Engineer: The target is the phosphate-specific transport system accessory protein PhoU from an Acidobacteriota bacterium, with this sequence: MEHTVKTYEAEIRELNAAVLEMARRTKGQLETAVGVIESGDAGLAARLVSEDQGVDELEMEVDALTVRLLATRQPMATDLRMTVSVLRIAAELERIADYAAGMGKLVHCLDGETPVELIRLLRGMLDIALGMLSELVVAYQELDSGLAVAVWRRDEGIDRLYGDFLNQLQLFMSRSPDRVPSGTGLLLMGRHSERIGDHLTNIAENIYFIATGENLLRPASEP

The starting minibinder is: SRRRRARRGGRSRLRRLGVDLERARRVAREYLERFSDDRFDEDALDRFFDAVRDYSLLQIFEAIDVLRDEGLLDLSDDRLLAILRHYDRWRRAR

Predicted structure:
Amino acid sequence: MEHTVKTYEAEIRELNAAVLEMARRTKGQLETAVGVIESGDAGLAARLVSEDQGVDELEMEVDALTVRLLATRQPMATDLRMTVSVLRIAAELERIADYAAGMGKLVHCLDGETPVELIRLLRGMLDIALGMLSELVVAYQELDSGLAVAVWRRDEGIDRLYGDFLNQLQLFMSRSPDRVPSGTGLLLMGRHSERIGDHLTNIAENIYFIATGENLLRPASEP
Amino acid sequence: SRRRRARRGGRSRLRRLGVDLERARRVAREYLERFSDDRFDEDALDRFFDAVRDYSLLQIFEAIDVLRDEGLLDLSDDRLLAILRHYDRWRRAR
Repeated sequence: MEHTVKTYEAEIRELNAAVLEMARRTKGQLETAVGVIESGDAGLAARLVSEDQGVDELEMEVDALTVRLLATRQPMATDLRMTVSVLRIAAELERIADYAAGMGKLVHCLDGETPVELIRLLRGMLDIALGMLSELVVAYQELDSGLAVAVWRRDEGIDRLYGDFLNQLQLFMSRSPDRVPSGTGLLLMGRHSERIGDHLTNIAENIYFIATGENLLRPASEP
Repeated sequence: SRRRRARRGGRSRLRRLGVDLERARRVAREYLERFSDDRFDEDALDRFFDAVRDYSLLQIFEAIDVLRDEGLLDLSDDRLLAILRHYDRWRRAR
């Protein structure tokens, strides 16, 4: 009576589907965060903050599926690496969604006097992050280590824009000392955007490990 | 259990900004350690900013952010915002 027992392949597909749904929702939240930054719309921001719960629930589902798969099956080689690594990938996706929701919580720091250049730089960082996430979905589905490395390197673009953002923000606050309070909210928005990039590179590293069995290592930080 | 790990490039950014992490750690421990409670202490904040008066707001922010990432300073984002807003009052009084 084989119709009453899930196959190993069906359980692997179920786990992958949960991870991909997390990625889809996280991408939607990043798209909404772009809208919040551009419009300052409090209603859009409230929606962004409320949607984070769905990603948390999917993370719990990935945890449960992973434990069951490890306890009842013997995944090997690539499947074993995937089963272990998806716990980390799911945690990274949840962190990205948290930082996106954090952008919504900071919407009150945006007003009509917020410099357009700062908004463009924030948007630029999130646009790169959206592209990275879209490509990571492909890299995950295809176990494409080359694409994972290419995405991992795109964080340099976010890092450059963050440096530009900090420089422009410092100039803005220096020229307009009465704007320092609104500048603090912008500073946190920039930090959240940069942190999203870092979490995306962690996902790329995990996909690389699934595909190759090797660690994708960053150069050591200077003392 | 989930661990906080050092941000990629955080120490490198501090060096590019001219921030001495060991000095920032020492000053934060001396003046900000009790501020990690739920209580706001304006005198301690004034002394903290006086001790790092040669640093810009950006330098102070990045130093605190790296110290948080390394687990050496326990501050919520709300408390960080409050500290940064107090910087404006401290700066204007100077």

Analyst: All structures and binding changes here are computational predictions, not experimental observations.

Engineer: What does R2E+R7N+R8N+E62N do to the binder?

Analyst: Predicted binding is essentially unchanged, so the starting design remains the template. The binder sheds like-charge neighbours, including target Arg95 and Arg218, but also loses salt bridges to Asp155, Glu194 and Asp198 and a hydrogen bond to Tyr162. It shifts and makes new polar contacts elsewhere, so gains and losses may cancel.

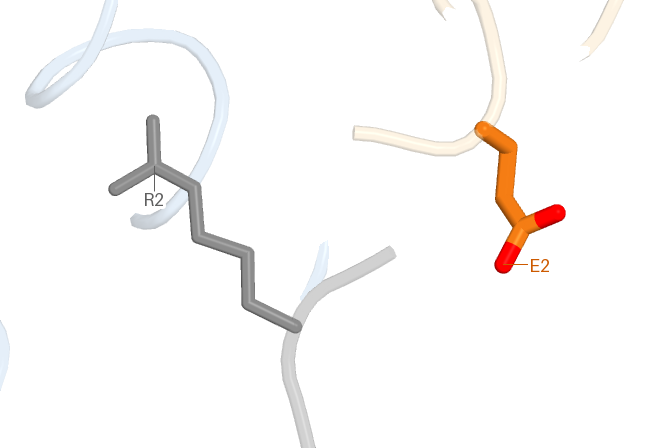
R2E, with the old binder laid onto the new pose and no target residue near enough to draw; close-ups show old side chains in gray, new ones in orange and target residues in blue. In every panel, a dashed line is a polar contact in that particular model; a bond that most other predictions lack is treated as absent in the text.

Engineer: What about L58I, in helix 4?

Analyst: Computed binding goes up, and this design becomes the template. Leucine rests against target Leu166, while isoleucine also reaches Leu169, Gln170, Met173 and Leu187. Branching nearer the backbone seems to suit this mostly hydrophobic patch.

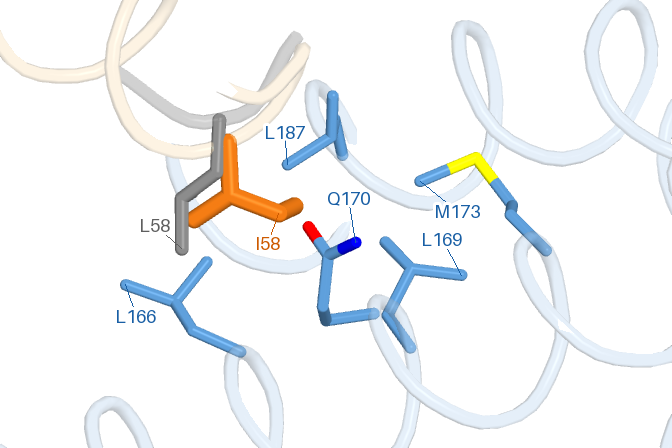
L58I with target Leu166, Leu169, Gln170, Met173 and Leu187.

Engineer: And R15Q+I58L+E62R+L80Y?

Analyst: Predicted binding is far weaker, with no reliable placement of the binder. The mutations remove binder Arg15's salt bridge to target Glu222, undo Ile58, reverse the charge beside target Tyr162 and enlarge a residue near target Leu188. No single one can be blamed.

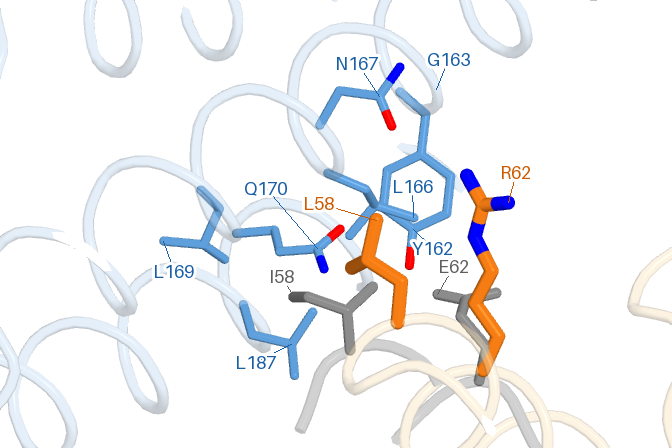
I58L and E62R with target residues including Tyr162, Leu166 and Leu187.

Engineer: How does R7K+I58R+E62D+L84V fare?

Analyst: Computed binding drops sharply, and the binder's position becomes uncertain. Putting arginine into the hydrophobic patch that Ile58 fills is a plausible cause. However, the residues touching target Asp198, Tyr162 and Thr184 change too.

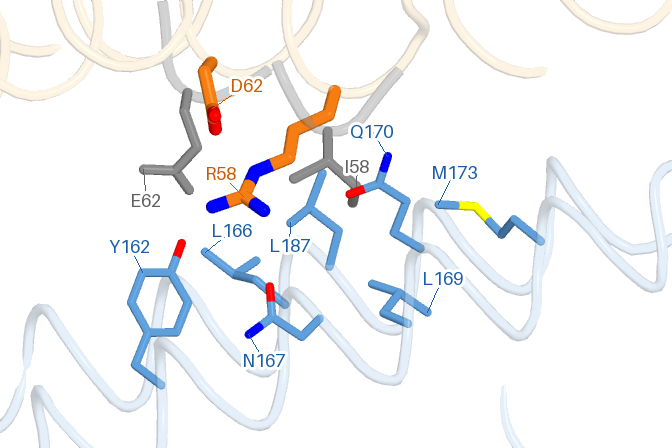
I58R and E62D with target residues including Tyr162, Leu166 and Met173.

Engineer: What happens with S12Y, in helix 1?

Analyst: Predicted binding holds level, and the template stays. Neither serine nor tyrosine makes lasting contact with the target, so the ring appears to add nothing.

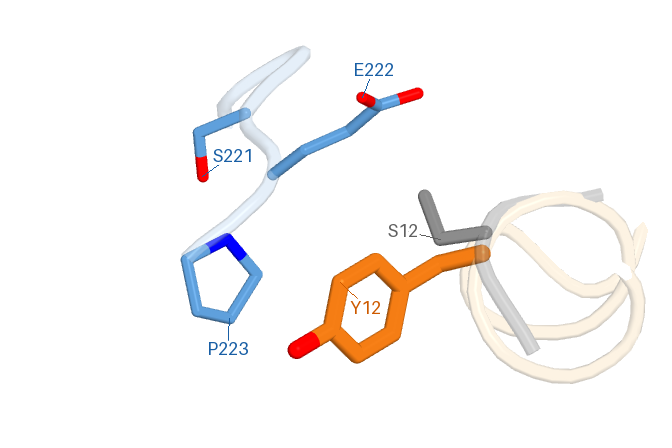
S12Y with target Ser221, Glu222 and Pro223.

Engineer: And F61L, in helix 4?

Analyst: Computed binding falls steeply, leaving no dependable model of the complex. Binder Phe61 lies against target Leu187, Leu188 and Arg191. Leucine is also hydrophobic, but probably cannot replace the ring's broad, flat surface.

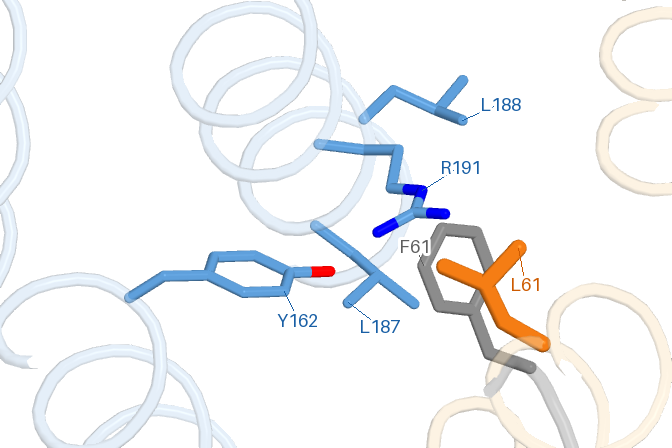
F61L with target Tyr162, Leu187, Leu188 and Arg191.

Engineer: What does G9R do in helix 1?

Analyst: Predicted binding is stronger, making this the new template. Glycine has no steady contact, whereas arginine forms salt bridges with target Asp155 and Asp198. The binder shifts, gaining a hydrogen bond to target Thr201 and losing some helix 5 contacts. Reaching the acidic patch may help, as may replacing a flexible glycine within a helix.

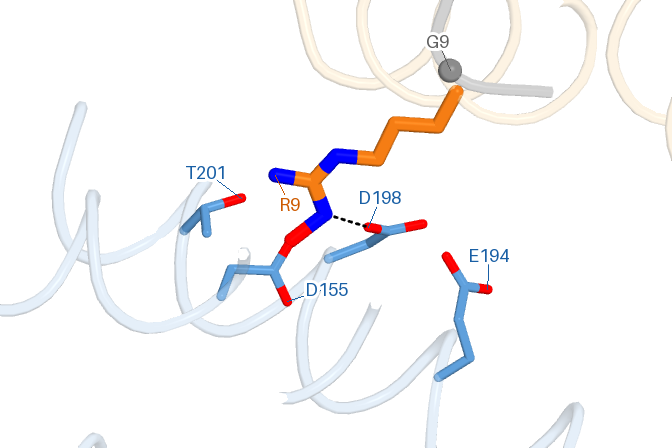
G9R with target Asp155, Glu194, Asp198 and Thr201.

Engineer: How about L84V, in helix 5?

Analyst: Computed binding goes down. Leucine only grazes target Thr184 and Leu187, and valine sits more firmly on Thr184, yet binder Arg85 loses its hold on target Pro181. The shorter, branched side chain may alter how the helix sits.

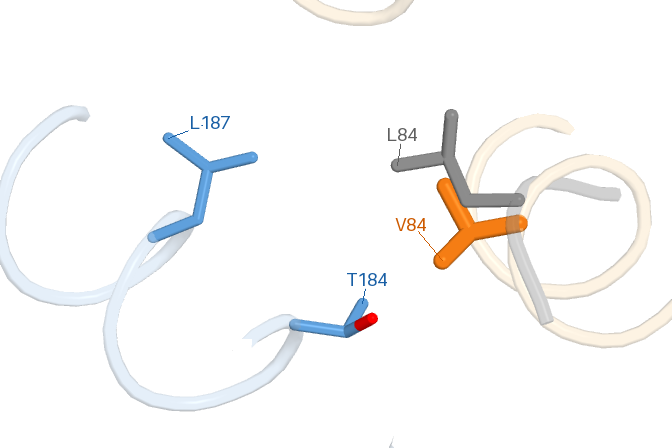
L84V with target Thr184 and Leu187.

Engineer: And S12R?

Analyst: There is no real change in predicted binding, so Ser12 stays. Arginine adds a salt bridge to target Glu222 where serine had no contact. That residue is near the chain's end, where an exposed, mobile pairing may be worth little.

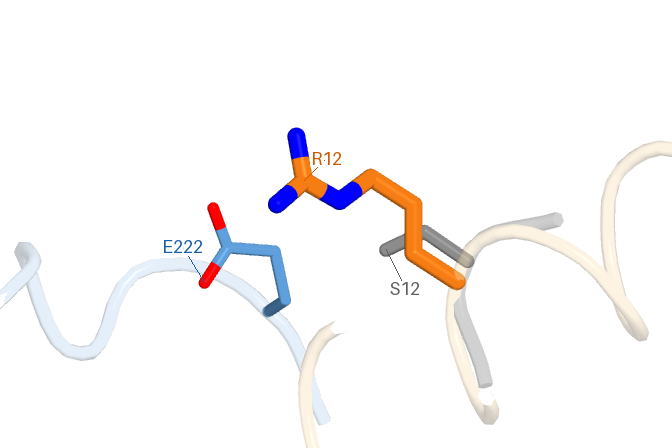
S12R with target Glu222.

Engineer: What comes of D88L, in helix 5?

Analyst: Predicted binding is much weaker. Aspartate touches target Val180, and leucine adds Pro181. But binder Asp77, Leu81 and Arg85 lose contacts with target Leu188, Thr184 and Pro181, respectively. The local gain may come at the cost of the whole helix's fit.

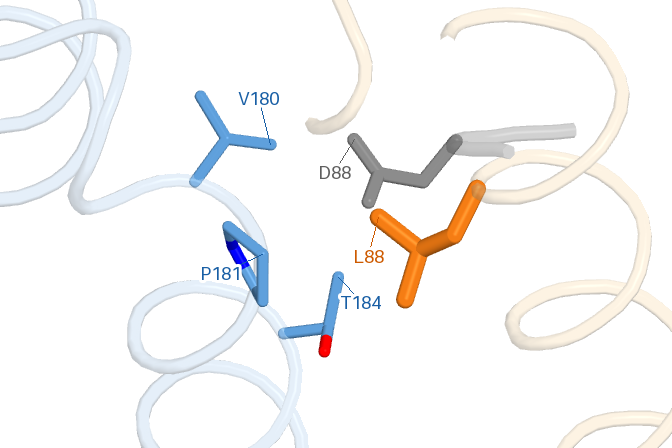
D88L with target Val180, Pro181 and Thr184, the old binder laid onto the new pose.

Engineer: What about F61Y?

Analyst: Computed binding declines. Tyrosine keeps contact with target Leu187 and Arg191 and adds a hydrogen bond to the latter, but loses Leu188. Binder Asp77 loses Leu188 as well. Together with F61L, this suggests the site prefers an aromatic ring without a polar tip.

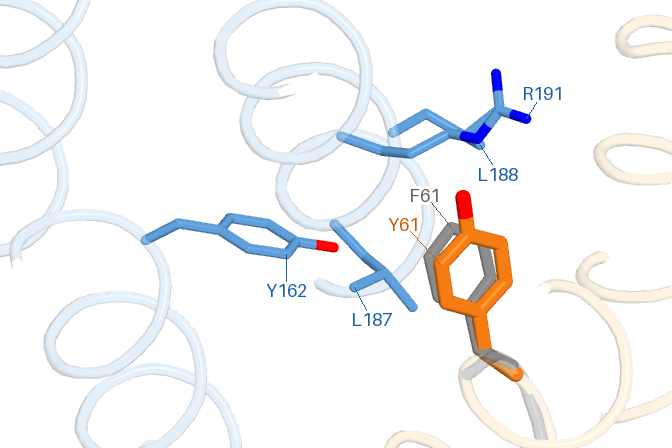
F61Y with target Tyr162, Leu187, Leu188 and Arg191.

Engineer: And R9M+I58A+F61M+D65E?

Analyst: Predicted binding is far weaker, and no trustworthy pose emerges. The binder gives up Arg9's salt bridges, most of Ile58's bulk and Phe61's ring, and lengthens the acid that pairs with target Arg191 and Arg195. The hydrophobic losses are likely contributors, though this design cannot separate the effects.

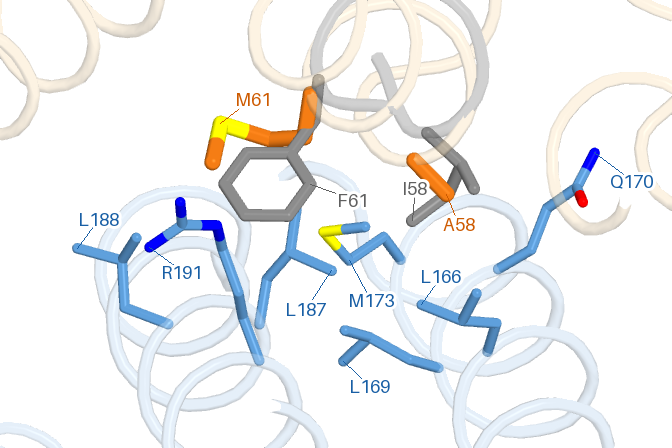
I58A and F61M with target residues including Leu166, Met173, Leu187 and Leu188.

Engineer: How does R2P+E22D+L57I+H86R do?

Analyst: Computed binding rises, and all these mutations enter the template. In helix 1, binder Pro2 keeps arginine's contact with target Asn202, dropping both a salt bridge to Glu92 and a like-charge approach to Arg95. In helix 4, Ile57 settles against target Met173, which leucine only brushed. Binder positions 22 and 86 make no steady target contact before or after. Better packing and less repulsion could contribute, but neither is isolated.

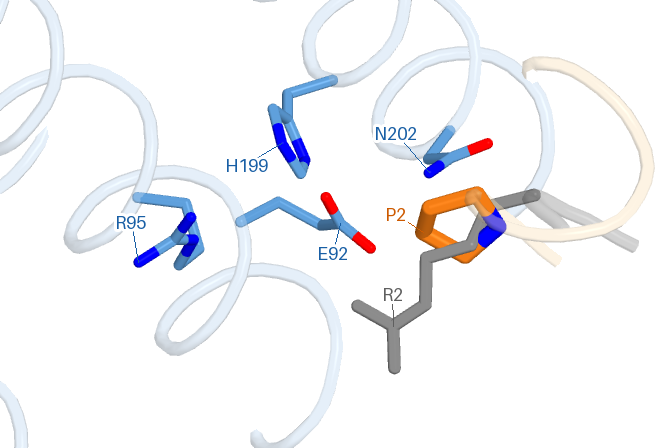
R2P with target Glu92, Arg95, His199 and Asn202.

Engineer: What about R91K, in helix 5?

Analyst: Predicted binding stays about the same, and Arg91 is kept. Neither side chain engages the target in this pose, and the charge is conserved.

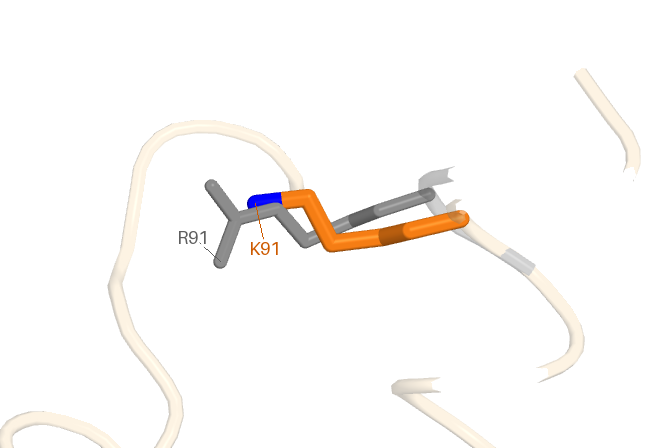
R91K, with no target residue near enough to draw.

Engineer: And R9N?

Analyst: Computed binding hardly moves, so the template keeps Arg9. Its salt bridges to target Asp155, Asp159, Glu194 and Asp198 give way to a hydrogen bond with Asp198, while binder Ser12 gains one to target Glu222. Positive charge thus seems dispensable here. The earlier gain may reflect reaching Asp198 or simply replacing glycine.

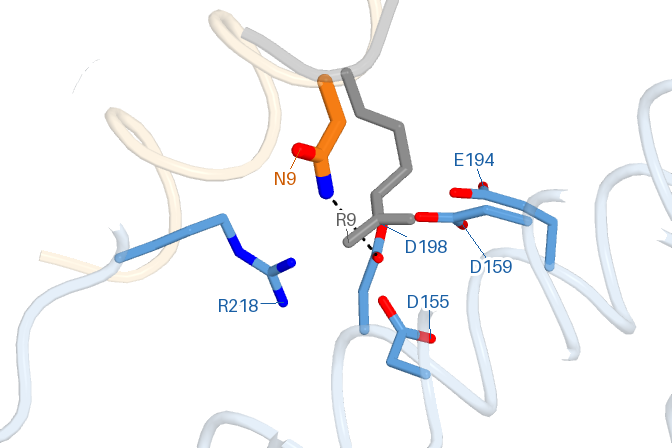
R9N with target Asp155, Asp159, Glu194, Asp198 and Arg218.

Engineer: What does L84H do?

Analyst: Predicted binding weakens greatly. Histidine keeps leucine's contact with target Thr184 and adds Leu188, but binder Phe61, Asp77 and Leu81 each lose some packing. A rigid, polar ring may disturb its neighbours. Given the valine result, both shape and hydrophobicity probably matter here.

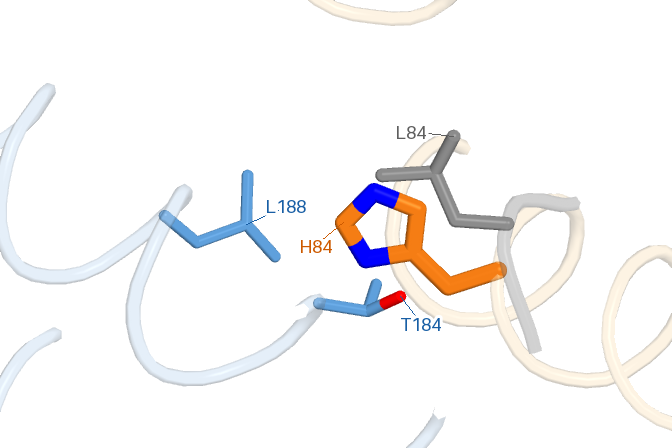
L84H with target Thr184 and Leu188, the old binder laid onto the new pose.

Engineer: And E62Y, in helix 4?

Analyst: Computed binding goes down. Like glutamate, tyrosine hydrogen-bonds to target Tyr162 and touches Leu166, and it adds packing against Tyr162. These local contacts do not explain the decline. Elsewhere, binder Asp65 loses its salt bridge to target Arg195, and Pro2 and Arg9 lose packing, which may outweigh the gain.

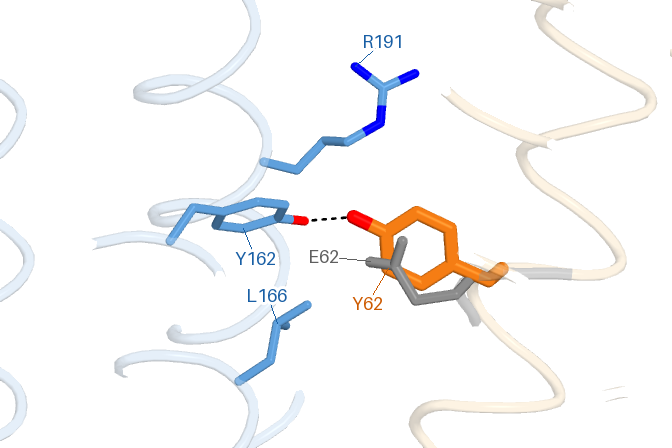
E62Y with target Tyr162, Leu166 and Arg191.

Engineer: Which design is best overall?

Analyst: The one carrying R2P+G9R+E22D+L57I+L58I+H86R. Its predicted binding is far stronger than the starting design's, and its interface is modelled with confidence. Its sequence is: SPRRRARRRGRSRLRRLGVDLDRARRVAREYLERFSDDRFDEDALDRFFDAVRDYSIIQIFEAIDVLRDEGLLDLSDDRLLAILRRYDRWRRAR

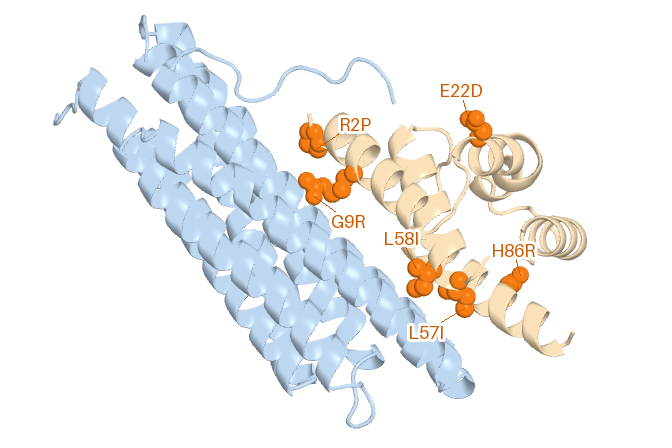
The final complex, with the target in pale blue, the binder in pale orange and side chains that differ from the start as orange spheres.

Engineer: What does this target want from a binder?

Analyst: The predictions favor a closely fitted hydrophobic centre on helix 4. Binder Ile58 fills the patch around target Leu166, Leu169 and Met173, and Phe61 covers target Leu187, Leu188 and Arg191. Binder Ile57 adjoins them, though its own contribution is untested. On helix 5, binder Leu81 and Leu84 rest against target Thr184, and aspartate is preferred over leucine at position 88.

Around that centre, the modelled charges are complementary. Binder Asp65, Asp69 and Asp77 face target Arg191 and Arg195, while Glu62 hydrogen-bonds to target Tyr162. Helix 1 meets the target's acidic patch around Asp198, where arginine is favored over glycine at binder position 9 and asparagine serves about equally well. Positions 12 and 91 tolerate the substitutions tried.

The predictions argue against leucine or tyrosine at 61, valine or histidine at 84, and tyrosine at 62. Above all, they disfavor adding a local contact at the expense of the surrounding fit.